# A nanobody against a DUF3368 domain-containing protein

The starting design is a nanobody that rests all three of its CDR loops on a DUF3368 domain-containing protein from unclassified Diapherotrites. All structures and outcomes here are computed predictions, untested by experiment.

Target: MAKINQAVFDAGPVIHLTELNKQKCFYLFKKIFISKEVSEETKNSSKPKNFVIEILDGKHKDLTKIIAEKYELDLGEASSIALCRQNSIKLFFTDDLQARVFAKEQGIEVHGTIAILLRCFREKILSKEETIKTLKALKTDSSLFITADLIEFAVKEVKKF

Starting nanobody: EVQLVESGGGLVQPGGSLRLSCAASGYTSRIRVMGWYRQAPGKGREFVAAINSDGDADYADSVKGRFTISRDNSKNTVYLQMNSLRAEDTAVYYCAAKRRSWGPYDYWGQGTQVTVSS

Backbone model:
């Protein structure tokens, strides 16, 4: 049983979970929506069947350009937020801090890759040991910029259970 | 396009200090992370330190407590304060920048030599 009905993903979490061989974490979601721009950015990432590529209509393509320019976001980030608006999806995953600020301003619930790993631990998709190893590998083996303090905090939270 | 220019390298005795600067010019408004890598002769390029636009910094274990990265957002410049320098810190230091919090670094400087020697 999928634990989360739907969400929009930016490219970052898709790439990071793929880099860490944790594609099983995508099954936390019944459906994962990605924009055409994110699909292109992640073309080399293996995606399970619950990924859905959504095409933005003209209004939301225009919104994407406005968001990208005004808030200095790349097209993957901007199109993902526009997709949240178009499809009335309130849950968005990105590791870009500026995209997270803007998405929150739009009333969108937003999280990063660490939150996916922690939720997968809580839903028993990942074991305790696997979660801790993967959190550490997110810092050492992925392209994500992330501080040691944030990883240590996340590991500490996992160890409480 | 973004150009990165390093400065501040030089010759220093063990235990000494140097401050490196990296000035970014061009289309800099979308730079999310800037950092420093170094390459000693005959070795691969290794991570030294990086800082994001919010000022969160990360360091290689080998330099923690001795090196400090900082940034001046108004000048699009990052600094690497290097204290308690050791012979093994001898390398060419490269500034790097990327437009995302993830993925490869998009821009690299030409490098500045740091030599720690008696």
């Amino acid at each position: 049983m999928a634990k989360i009905n739907q969400a929009v993903f930016d490219a970052g979490p898709v790439i990071h979970l793929t880099e860490l061989n944790k594609q099983k974490c995508f099954y936390l979601f019944k459906k994962i929506f990605i924009s055409k721009e994110v699909s292109e950015e992640t073309k080399n990432s293996s995606k399970p069947k619950n990924f859905v590529i959504e095409i933005l209509d003209g209004k939301h393509k225009d919104l994407t350009k406005i968001i990208a320019e005004k808030y200095e976001l790349d097209l993957g980030e901007a199109s993902s937020i526009a997709l949240c608006r178009q499809n009335s999806i309130k849950l968005f995953f990105t590791d870009d801090l500026q995209a997270r600020v803007f998405a929150k301003e739009q009333g969108i619930e937003v999280h990063g890759t660490i939150a996916i790993l922690l939720r997968c631990f809580r839903e028993k998709i990942l074991s305790k040991e696997e979660t801790i190893k993967t959190l550490k590998a997110l810092k050492t083996d992925s392209s994500l910029f992330i501080t040691a303090d944030l990883i240590e905090f996340a590991v500490k939270e996992v160890k409480k259970f | 396009e973004v150009q990165l220019v390093e400065s501040g390298g030089g010759l220093v005795q063990p235990g000494g200090s140097l401050r490196l600067s990296c000035a970014a010019s061009g289309y800099t408004s979308r730079i999310r992370v800037m950092g420093w890598y170094r390459q000693a002769p005959g070795k691969g390029r290794e991570f030294v330190a990086a800082i994001n636009s919010d000022g969160d910094a990360d360091y290689a274990d080998s330099v923690k407590g001795r090196f400090t990265i900082s940034r001046d957002n108004s000048k699009n410049t990052v600094y690497l304060q290097m204290n308690s320098l050791r012979a093994e810190d001898t390398a060419v230091y490269y500034c790097a920048a990327k437009r995302r919090s993830w993925g490869p670094y998009d821009y690299w400087g030409q490098g500045t030599q740091v030599t720690v020697s008696s």

Numbering is sequential along each chain, with no antibody scheme. CDR1 lies against the target's E72, D74, D96 and Q98. The binder's V33, A50, N52 and D58 gather around target F145, while CDR3 runs alongside target S143 to F145 and reaches toward H16 and E41. Each step mutates the current lead, the best design so far.

## The CDR2 and CDR1 edges

The first step is D54G, in CDR2, where the aspartate packs against target L97. Provided D54G is present, the binder's hold is predicted to tighten, and the variant becomes the current lead. Glycine hardly reaches L97, so new contacts do not explain the gain. Removing a charge from beside a leucine may help.

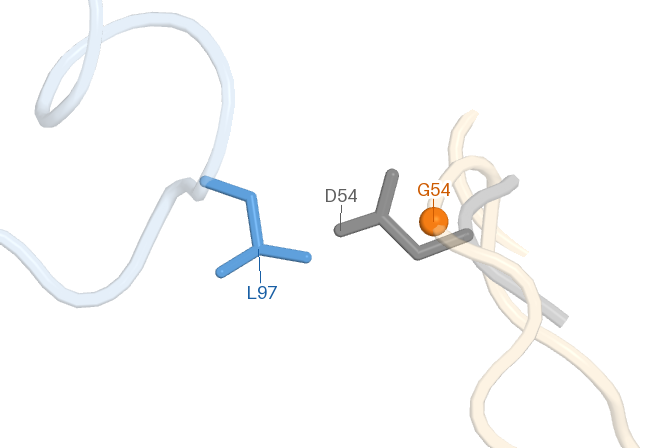
D54G beside target L97, with the old side chain in gray, the new one in orange and the target in blue. Dashes in these pictures mark polar contacts in a single prediction; the text counts only contacts that most of the models share.

S29A changes a CDR1 serine that only grazes target E72. With alanine in place, the binder is expected to bind about the same, and the lead is unchanged. Alanine does pack against E72, apparently too lightly to matter.

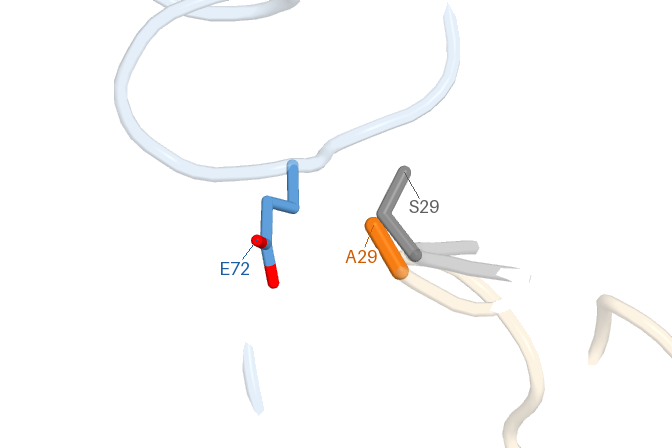
S29A beside target E72.

## The long side chains of CDR3 and CDR1

W102E replaces the CDR3 tryptophan that lies against target A11, G12, I15, H16 and L144. The result is a loss in predicted affinity, so tryptophan stays. Glutamate keeps only H16 and L144. It probably suffers both from covering less surface and from bringing negative charge to an acidic face.

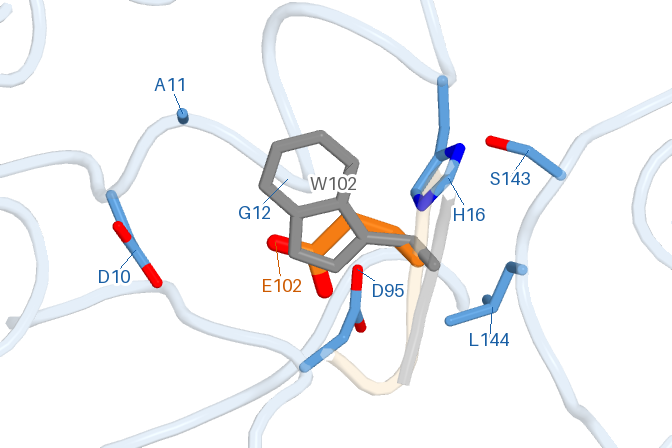
W102E among target residues including A11, G12, H16 and L144.

Next comes R32K, in CDR1. In the current lead, this arginine forms salt bridges with target E77 and D96 and hydrogen bonds with Q98 and the E72 backbone. The mutation diminishes predicted binding and is dropped. Lysine retains D96 and Q98 but loses E77 and E72, and binder R30 stops packing on E72. Charge alone seems insufficient, since arginine's broad guanidinium can serve more partners at once.

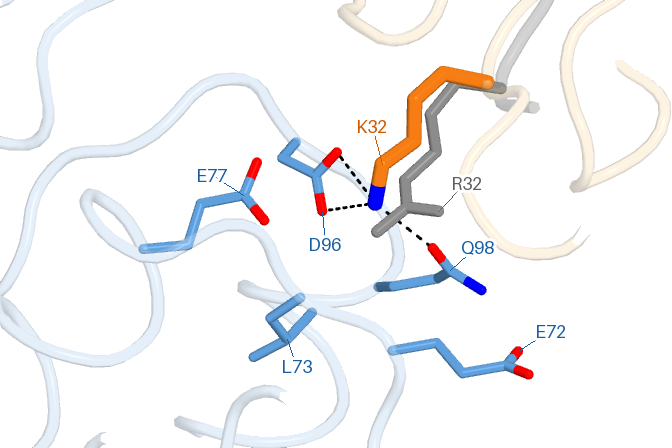
R32K with target E72, L73, E77, D96 and Q98.

## Around target F145 and the E72 loop

This step combines R30P, I51F, D58Y and S101A. R30 hydrogen-bonds to the target's E72 backbone and lies along E72 to D74. I51 brushes target F145, D58 pairs with K139 and packs on F145 and T147, and S101 bonds backbone to backbone with F145. Introducing the set is predicted to lower binding sharply, and it is discarded. The variant has no reliable modelled placement, so its contacts cannot be read and no single mutation can be blamed.

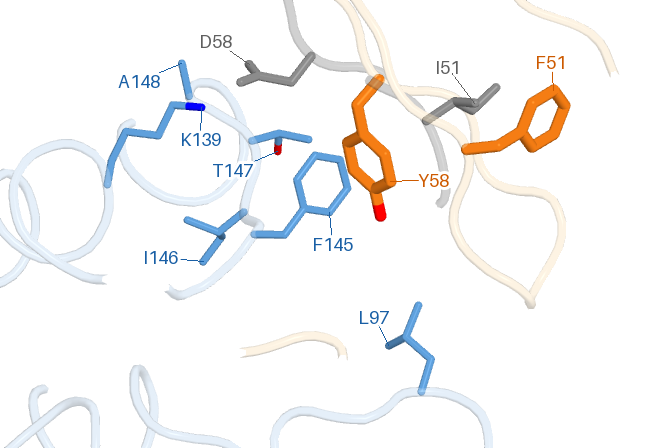
D58Y and I51F near target K139, F145 and T147.

S101Y alters the CDR3 serine alone, whose contact is that backbone bond to target F145. Relative to the current lead, the variant is predicted to bind about the same, and serine stays. Tyrosine preserves the bond, packs on target D96 and L97 and hydrogen-bonds to Q98, while binder D58 loses T147. There is evidently room for a ring, though the added contacts bring no net predicted benefit.

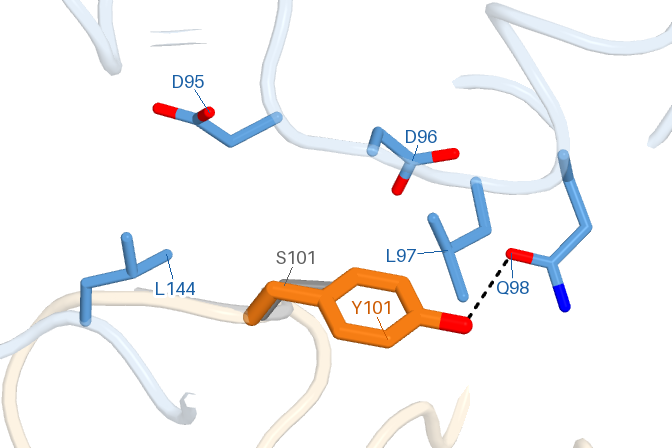
S101Y beside target D96, L97 and Q98.

R30V shortens the CDR1 arginine that lies along target E72, L73 and D74. With valine there, the predicted hold loosens, and the lead stands. Valine makes no lasting contact with the target, probably because it lacks both the reach and the hydrogen-bond donors.

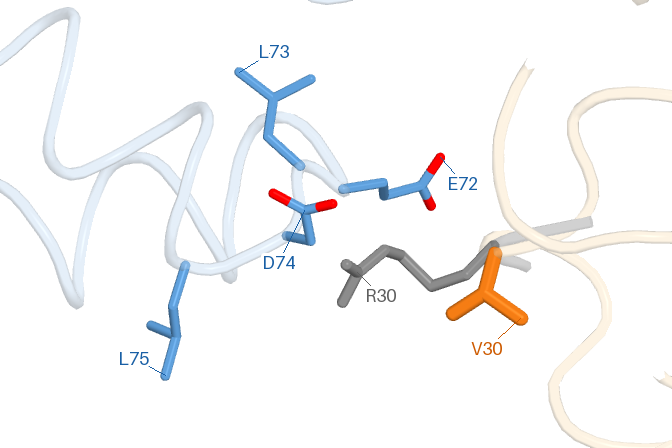
R30V beside the target loop from E72 to L75.

## The acidic patch and the S143 loop

R32H, D58Y, R100N and S101K arrive together. R32 pairs with target E77 and D96, D58 with K139, and CDR3's R100 with E41 and D74, while S101 bonds to the F145 backbone. With these mutations in place, predicted binding is far worse, and none is kept. The model cannot place the variant with confidence. Losing so many charge pairs is a plausible cause, but individual effects are inseparable.

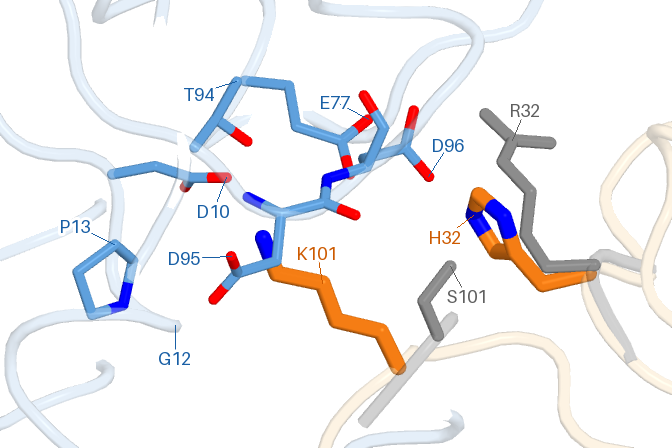
S101K and R32H, laid onto the lead's pose, near target E77, D95 and D96.

G103T adds a side chain to the CDR3 glycine whose backbone hydrogen-bonds to target S143. Computed affinity shows no real difference, and glycine stays. Threonine merely skims S143, and binder R30 loses its packing on E72. The contacts do not explain why these losses cost so little.

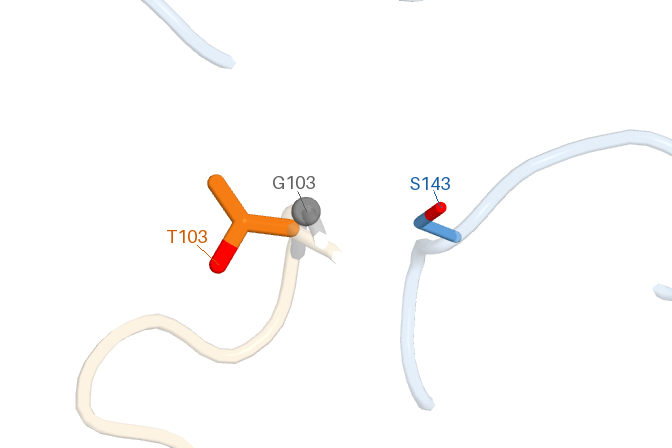
G103T beside target S143.

## Across the three loops

The next step joins R30N, S53H, S101D and W102N. R30 holds the target's E72 loop, CDR2's S53 grazes Q98, S101 bonds to F145, and W102 covers the surface around G12 and H16. Predicted binding is greatly diminished, and the set is dropped. No trustworthy pose emerges. Shortening two large contact residues while adding an acid near target D95 and D96 may be responsible.

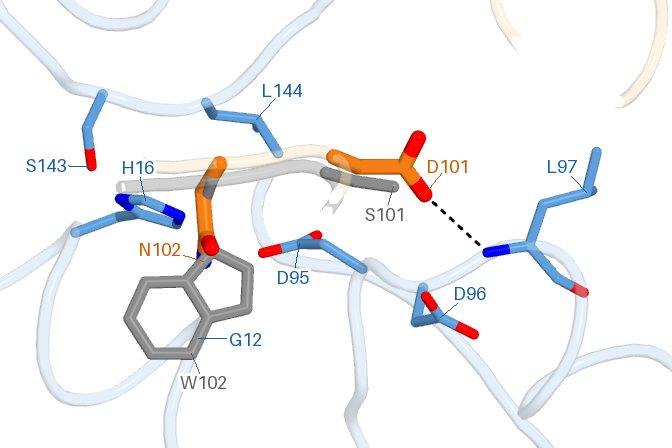
W102N and S101D near target G12, H16, D95 and D96.

R30E, S53A, S101G and G103Y revisit the binder's contacts with target E72, Q98, F145 and S143, respectively. Introducing them lowers predicted binding, so the lead stands. E30, A53 and Y103 find no stable partner, and G101 loses the F145 bond. Binder R100 gains packing on D74, but R32 loses its packing on D96, and W102 loses H16 and L144. Charge reversal beside the acidic loop and a shifted CDR3 could both contribute.

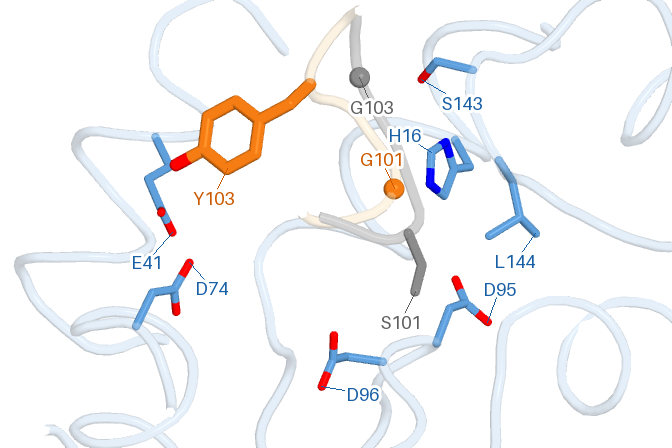
S101G and G103Y near target H16, S143 and L144.

R30N, R32K, A50F and N52F change both CDR1 arginines at the target's E72 loop and two CDR2 residues, A50 and N52, that pack on F145. Relative to the current lead, the variant is predicted to bind worse and is set aside. Both phenylalanines and binder Y105 touch F145, and F50 also reaches I146. However, N30 disengages, K32 keeps only D96, and binder D58, K98 and W102 each lose contacts. Since R32K is unfavorable alone, the phenylalanines cannot be judged separately.

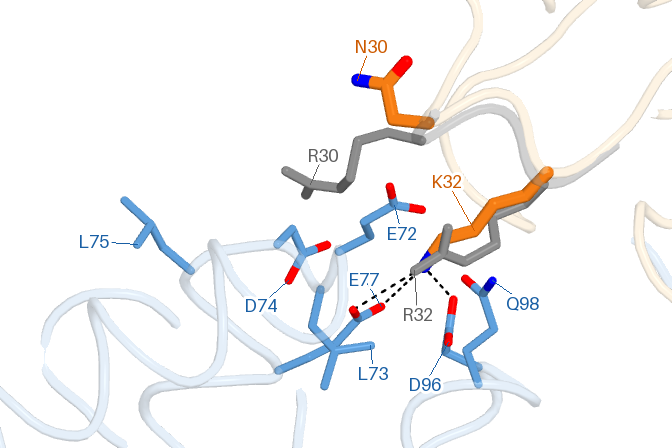
R32K and R30N near target E72, D74, E77 and D96.

## CDR3 and the CDR2 flank

W102R returns to the tryptophan lying on target A11, G12, I15, H16 and L144. Provided arginine is present, the predicted hold tightens, and this becomes the current lead. Arginine still packs on G12, H16 and L144 and adds a salt bridge to E41, although binder G103 loses its backbone-to-backbone bond with S143. Taken with W102E, this suggests that the site favors a long, positive side chain and does not require a ring.

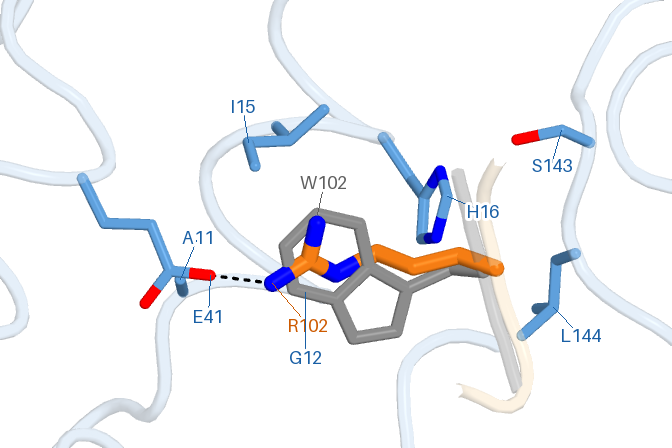
W102R with target G12, H16, E41 and L144.

I51F, S53N, K98R and S101T follow. I51 and S53 lightly touch target F145 and L97, while CDR3's K98 and S101 bond to the backbones of S143 and F145. With this set in place, the binder is predicted to bind better, and all four enter the current lead. Both bonds survive, F51 and N53 remain peripheral, and T101 adds packing on target D95 and L144. Binder S29 loses its packing on E72, and R32 its bond to Q98. Threonine's snugger fit may help, but no mutation here is isolated.

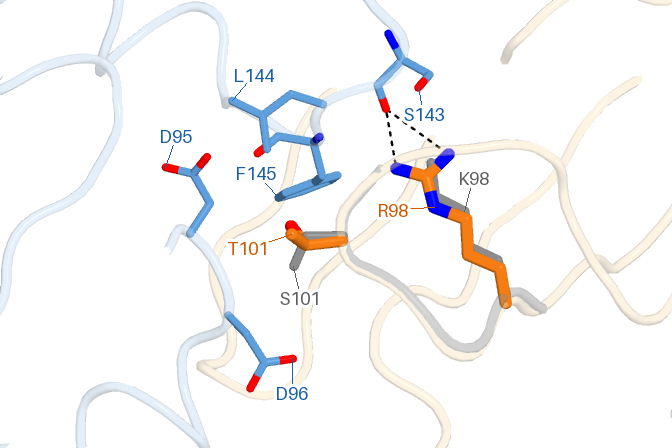
S101T and K98R near target D95, S143, L144 and F145.

D58N neutralizes the CDR2 aspartate that pairs with target K139, packs on F145 and T147, and bonds to the A148 backbone. The result is a loss in modelled affinity, so aspartate stays. Asparagine keeps F145 and bonds to the I146 backbone, but gives up its other partners. New contacts from binder S29, N53 and D56 apparently cannot replace the salt bridge.

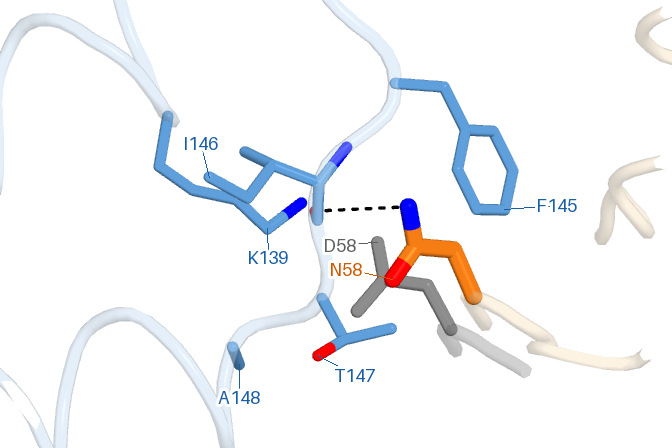
D58N with target K139 and F145 to A148.

## The whole interface

The best design overall carries I51F, S53N, D54G, K98R, S101T and W102R. It is predicted to bind far better than the start, with a confidently modelled interface that includes a salt bridge from framework K64 to target D149.

Final nanobody: EVQLVESGGGLVQPGGSLRLSCAASGYTSRIRVMGWYRQAPGKGREFVAAFNNGGDADYADSVKGRFTISRDNSKNTVYLQMNSLRAEDTAVYYCAARRRTRGPYDYWGQGTQVTVSS

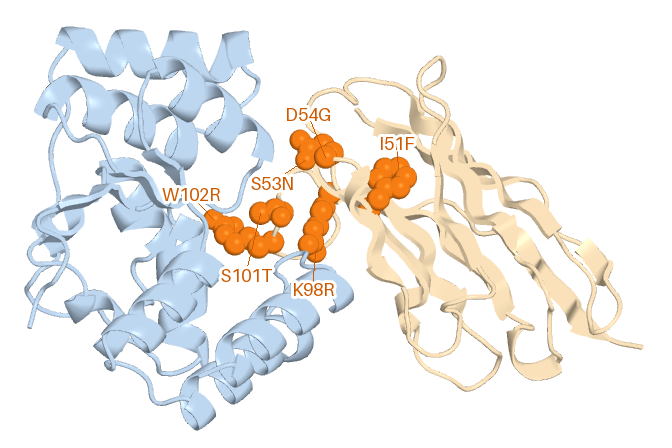
The final complex, with the target in pale blue, the binder in pale orange and the mutated side chains as orange spheres.

The predictions favor arginine at binder positions 30, 32 and 102, facing the target's acidic E72, D96 and E41. R100 also pairs with E41 and D74, though it is never varied alone. Position 58 prefers an acid opposite target K139, and position 54 does better as glycine than as aspartate. Binder V33, A50 and N52 surround target F145, while position 101 bonds to its backbone and accepts serine, threonine or tyrosine. Positions 29 and 103 tolerate the modest changes tried. The predictions argue against shortening the CDR1 arginines, placing an acid at 102, neutralizing D58, or giving up several of these anchors at once.